# Minibinder design review: a SHOCT domain-containing protein

The target is a SHOCT domain-containing protein from Sphingomonadaceae.

Target sequence: MIAAMGELKMQAPEGELKGSGVTVWVEGDAILIKYSVMYYGFLGTKRVPVENIKAITWNEPGVWIAGWLELSILGEKAPNPNASPNVQNQNRLKFGDADRDRFAALKDWIESKMVRPEAVAGSSVADEIEKLANLRDRGILSEAEFATQKARLLA

Starting binder: QLSVEDLTESDFDDFLDFYRDVEIARRFGGPPPQPNPDYDEETFPELMDKFAKIYKRKKKKEFKKKNQ

Predicted structure:
Amino acid sequence: MIAAMGELKMQAPEGELKGSGVTVWVEGDAILIKYSVMYYGFLGTKRVPVENIKAITWNEPGVWIAGWLELSILGEKAPNPNASPNVQNQNRLKFGDADRDRFAALKDWIESKMVRPEAVAGSSVADEIEKLANLRDRGILSEAEFATQKARLLA
Amino acid sequence: QLSVEDLTESDFDDFLDFYRDVEIARRFGGPPPQPNPDYDEETFPELMDKFAKIYKRKKKKEFKKKNQ
């Protein structure tokens, strides 16, 4: 009788993703990034709650170039300008072509969390319809205007 | 931090990954990965030497155990 939580199955990549000098995994709604001491010194492990991720930038890997997934993190201080380029670019998670699909799944998972600014998917549309209905009931929208806007929200 | 006694297994696994990347570059003729230049000129060689010694001891012991 265990109803599998299909939402959980669909999105977060399982296990550890190995990049160039980083190991990345998901715990709950946060990304953990373990930085190699050899490539990054003693940054250790950084925990990035997805709610703090403001934007993602993606560079497709190829045979001759590394791919990368770059996180723009809200409230994070600028890196030390005297640090190495790796440390300064620590939020750019590099990977090879062989790891592309795993990092793409991570990217898709993060984006699914970012695109839903409301707490529950679908309730945002329901909330907007309720707001439109209130405007109609108050005489601010005609019935035809309400139906038009409702149809656009449900498309 | 710089002490061998403070290293976790995860740090040692990261060292193994770096060593593997060095060997891949050497084998295929690419430029070897560059270690973080933020280490001072004496600290990084000492760290590398300690990791290499630990790697050799662990690898030898684990190989013997698995092949018995």

All structures and effects on binding described here are computed, not measured.

## Binder helix 1 and its surroundings

The first candidate, F18V/P33R, shrinks an aromatic residue in binder helix 1 and puts a charge in the following loop. The starting design, which is the initial reference, cannot be placed reliably on the target, so its contacts are unknown. Predicted binding is weaker. The candidate's placement is also uncertain, leaving no contacts to explain the result.

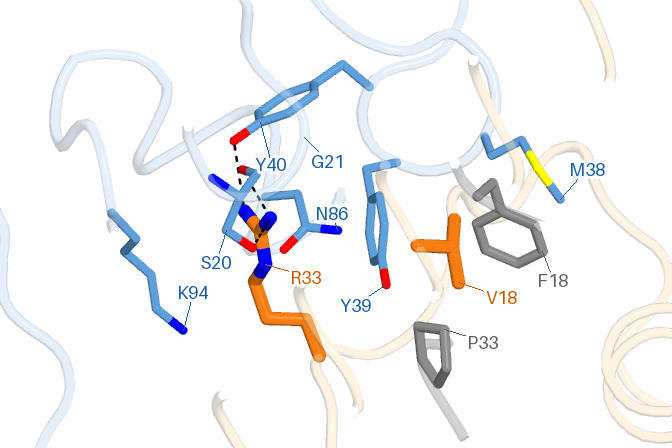
F18V/P33R, with old side chains in gray, new ones in orange, and target residues including M38, Y39 and Y40 in blue. Dashes in these pictures mark polar contacts in a single prediction; only those that persist from model to model count as bonds in the text.

Q1V/M48Y changes the binder's first residue and adds a ring to helix 2, at positions with no assignable contacts. It comes out behind in the prediction, again without a dependable binding mode.

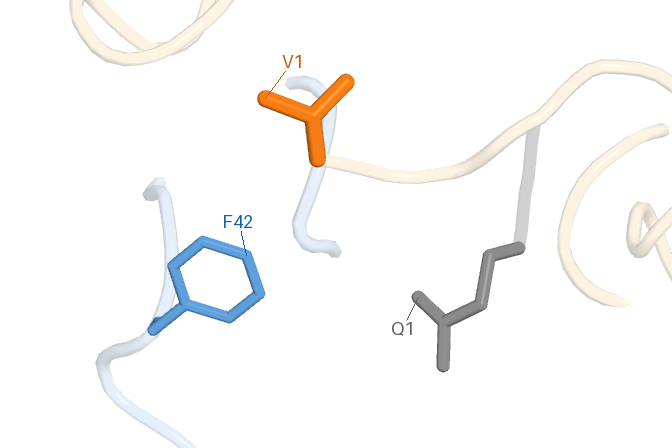
Q1V with target F42, the old binder laid onto the new pose.

D14M replaces an acid in helix 1, its partners unknown, with a flexible hydrophobic side chain. Predicted affinity decreases. The charge may be useful, although the model is too uncertain to show how.

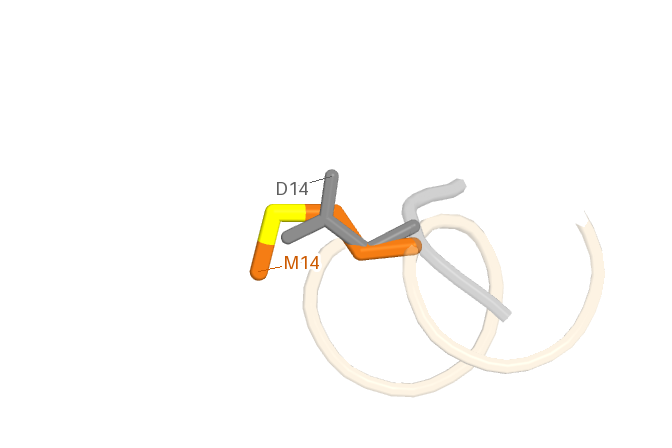
D14M in overlay, with no target residue close enough to draw.

F18M/N36F removes a ring from helix 1 and adds one to the central loop, between the helices. Neither original residue has defined contacts. The pair weakens predicted binding, and the complex remains unsettled.

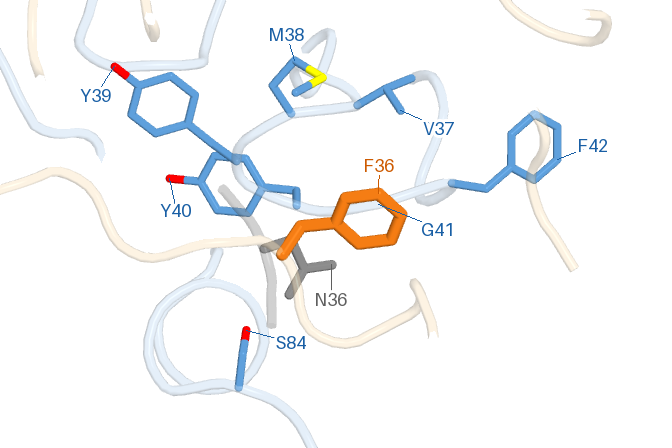
N36F with target V37 through F42 and S84.

P33Y/F44N puts an aromatic side chain in the central loop and a polar one in helix 2, where the old contacts are likewise unknown. This candidate falls behind the reference in the prediction, with no trustworthy geometry to interpret.

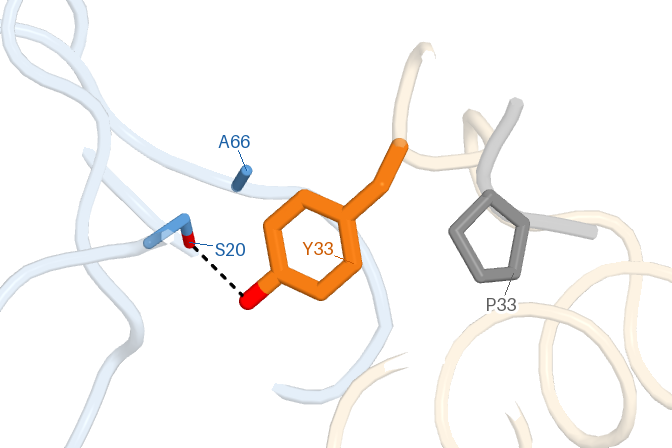
P33Y in overlay, with target S20 and A66.

F18L/F51Q replaces a phenylalanine of undetermined role in each helix. Predicted binding is weaker. With docking still uncertain, an effect on the fold cannot be separated from one on the interface.

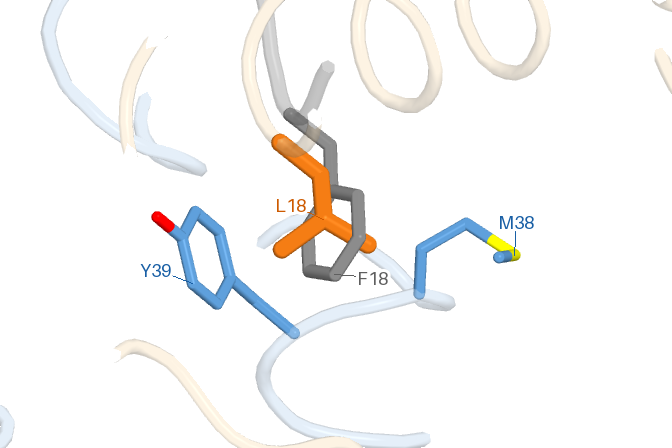
F18L in overlay, with target M38 and Y39.

D14Q exchanges the helix 1 acid, still without known partners, for a neutral amide. Predicted affinity decreases, and no clear placement emerges. Both hydrophobic and polar replacements fare worse, suggesting that the negative charge matters.

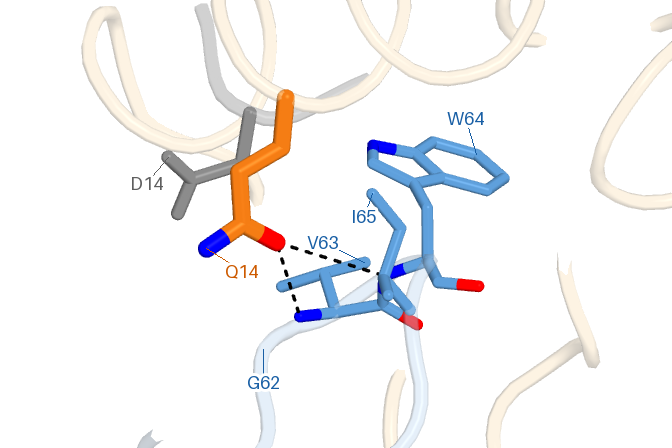
D14Q in overlay, with target G62, V63, W64 and I65.

F15Y/F18I adds a hydroxyl to one helix 1 ring and replaces another with a branched side chain, neither having assigned contacts. It comes out behind in the prediction, and its position stays ambiguous. Every F18 replacement so far accompanies a loss, though always alongside another substitution.

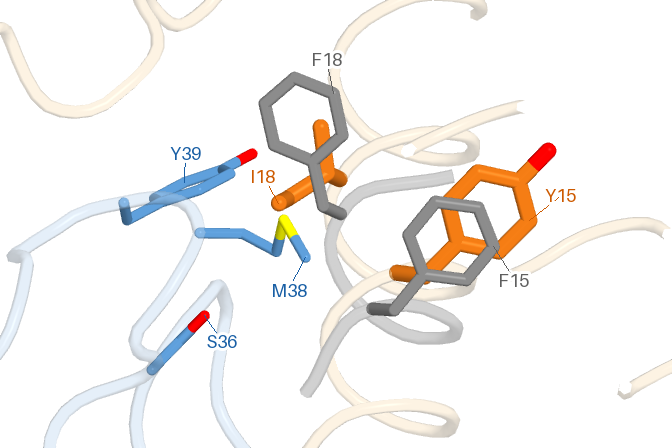
F15Y/F18I in overlay, with target S36, M38 and Y39.

## The binder loops and adjoining helices

F15Y/D38N pairs the same tyrosine with removal of a charge from the central loop. The reference is still the starting design, with its unknown contacts. Predicted binding is stronger, and this candidate becomes the reference. The binder now has a defined placement: its Y15 rests against target M38, while its N38 only grazes target N82, A83 and S84. An aromatic ring suits methionine's polarizable side chain, but phenylalanine also offers one, and neither substitution can be credited alone.

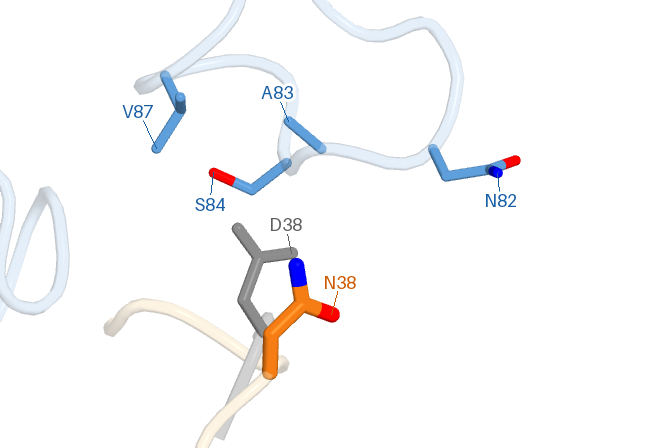
D38N with target N82, A83, S84 and V87.

L2M/Y39F alters both the N-terminal and central loops. In the reference, binder L2 lies against target F42 and G44, while binder Y39 touches target G41 and F42 and hydrogen-bonds to the backbone of target V37. Predicted affinity increases, so both substitutions carry forward.

Binder M2 keeps the leucine's partners. Binder F39 gives up the hydrogen bond and sits against target V37, G41 and F42, while binder F51 loses contact with target V37. This largely nonpolar patch may favor a ring without a hydroxyl, although the methionine could also account for the gain.

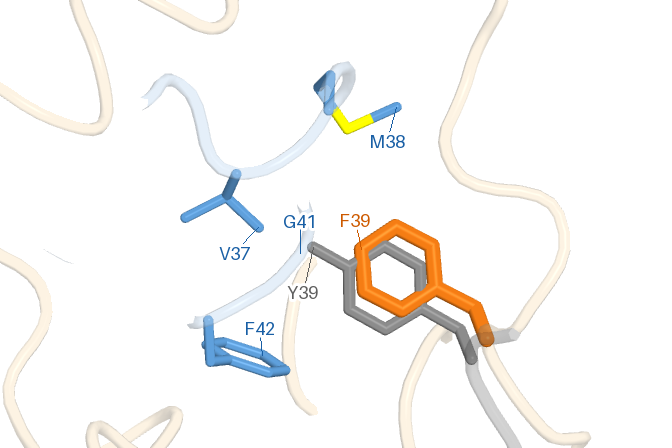
Binder Y39F with target V37, M38, G41 and F42.

P32V replaces a central-loop proline that has no persistent contact with the target. The candidate comes out far ahead in the prediction and becomes the reference. V32 has no lasting contact either, but the interface shifts elsewhere. Binder P35 and F44 now meet target M38, and binder N36 hydrogen-bonds to the backbone of target Y40. A hydrogen bond from the backbone of binder Q34 to target N86 disappears. Removing proline's constraint probably lets the loop settle into a better fit.

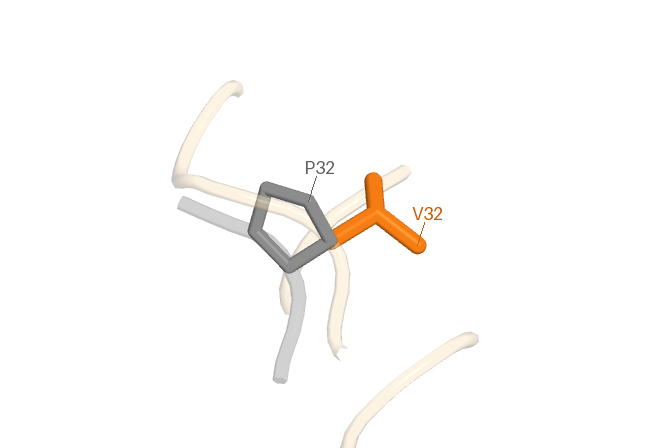
P32V, with no target residue close enough to draw.

## Contacts with target K34, M38, Y39 and F42

V4I/F18I enlarges binder V4, which touches target F42, and replaces binder F18, which lies against target M38 and Y39. Predicted binding is far weaker, and the binder no longer docks reliably. Isoleucine may cover that surface less well than a flat ring. This fits the earlier F18 results, but V4I may contribute.

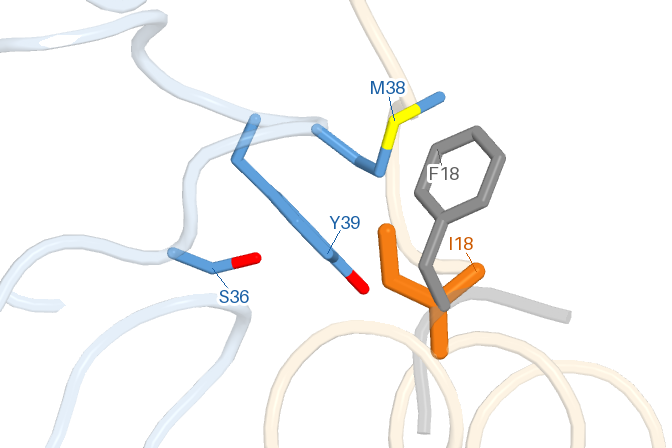
F18I with target S36, M38 and Y39.

D11E/P33I lengthens the binder acid that forms a salt bridge with target K34 and replaces the proline resting on target Y39. Predicted affinity decreases sharply, and the placement becomes uncertain. The salt bridge may need the shorter acid, or the loop may need proline's shape against tyrosine. Arginine and tyrosine at binder position 33 also accompany losses, though none of these replacements is tested alone.

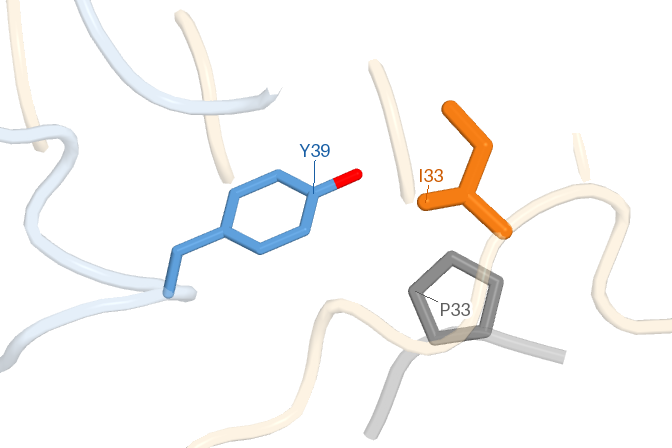
P33I with target Y39, the variant laid onto the earlier design's pose.

## The loop near target S84, and binder helix 2

N38D/Y55G restores the original aspartate and removes a ring from helix 2. Binder N38 only brushes target N82, A83 and S84, and binder Y55 has no regular target partner. The pair comes out ahead in the prediction and is kept.

Binder D38 now nestles against target A83 and S84, hydrogen-bonding to both the backbone and side chain of S84. Binder N36 gains contact with target Y39, plus hydrogen bonds to that residue's backbone and to target S84. G55 makes no stable contact. A carboxylate is a good acceptor for backbone NH and serine hydroxyl groups, which plausibly explains the gain, though an indirect effect of Y55G remains possible. The result also hints that D38N is not the useful half of F15Y/D38N.

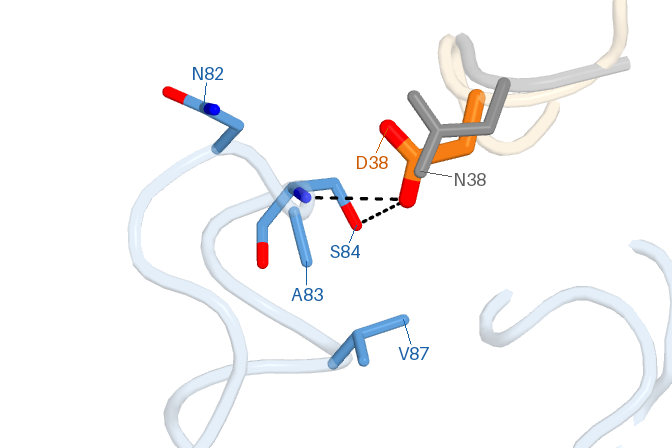
N38D with target N82, A83, S84 and V87.

F18M/N36V changes the binder ring lying on target M38 and Y39, together with a well-connected loop residue. Binder N36 touches target Y39 and Y40, shares a backbone hydrogen bond with target M38, and bonds to target S84 and the Y39 backbone. Predicted binding is much weaker.

M18 retains the ring's partners. V36 keeps the backbone bond to target M38 and touches target Y39, Y40 and G41, but loses the other hydrogen bonds. Binder D38 also loses its bond to the target S84 side chain, and binder M2 and L47 part from target G44 and V37, respectively. Valine's nonpolar side chain probably disrupts the polar network, although F18M may share the cost.

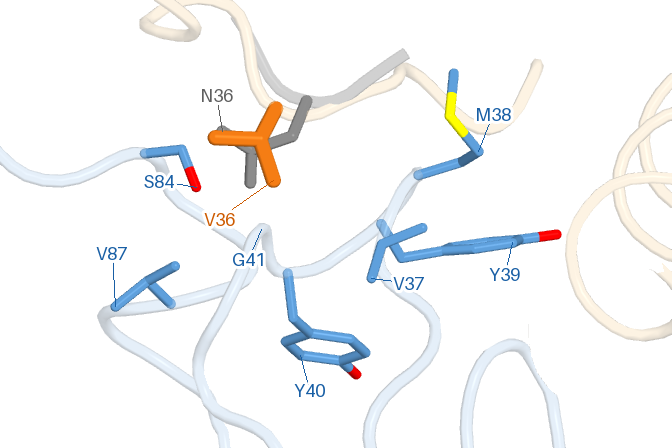
N36V with target V37 through G41, S84 and V87.

D40T/N67K removes an acid from the central loop and adds a positive charge near the end of helix 2. Neither original residue consistently touches the target. The candidate falls far behind in the prediction. The new residues make no steady contact either. Binder F44 gains contact with target F42, but binder L7 leaves that residue, binder P35 leaves target M38, and binder N36 loses its bond to the target Y39 backbone. The effect therefore appears indirect.

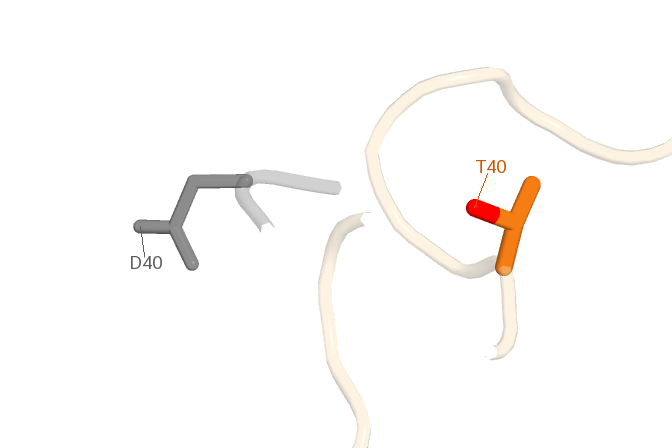
D40T in overlay, with no target residue close enough to draw.

N67K alone changes the same helix 2 asparagine, which lacks a lasting target contact. Predicted binding is essentially unchanged, and the reference stands. K67 also finds no stable partner. This points to D40T as the likely source of the preceding loss, perhaps because aspartate helps organize the loop leading into helix 2.

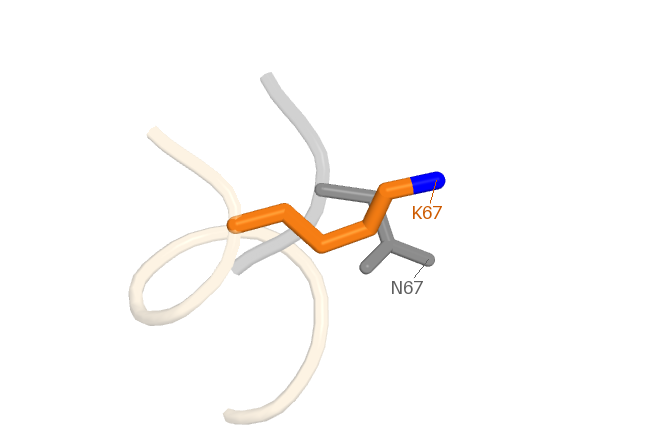
N67K, with no target residue close enough to draw.

## The whole interface

The best design carries L2M/F15Y/P32V/Y39F/Y55G, with position 38 back at its original aspartate. Its predicted binding is far stronger than that of the starting design, and its interface is modelled with confidence.

Final binder: QMSVEDLTESDFDDYLDFYRDVEIARRFGGPVPQPNPDFDEETFPELMDKFAKIGKRKKKKEFKKKNQ

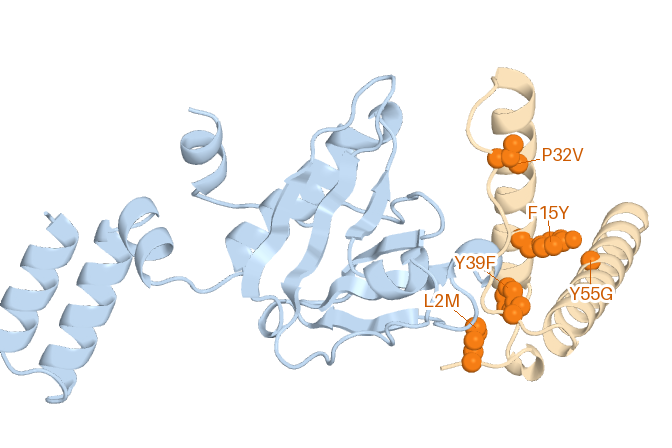
The final complex, with the target in pale blue, the binder in pale orange, and side chains that differ from the start as orange spheres.

The predictions favor nonpolar cover for target M38 and F42. Binder Y15, F18, Y19, P35, F44 and M48 surround M38, largely with aromatic rings. Binder M2, V4, L7, F39, T43 and L47 gather around F42, with F39 and L47 also reaching target V37. Target Y39 is met by the rings of binder F18 and P33 and a hydrogen bond with binder D21.

Around this core, they favor short polar side chains on the binder: aspartates at 11 and 14 for salt bridges with target K34, asparagine at 36 for hydrogen bonds to the target backbone and S84, and aspartate at 38 facing target S84. Loop shape appears to matter even without direct contact, with valine preferred to proline at 32 and aspartate probably preferred to threonine at 40.

The predictions argue against neutralizing binder D14. They also discourage replacing binder F18 or P33 or making N36 hydrophobic, although that evidence comes entirely from paired substitutions.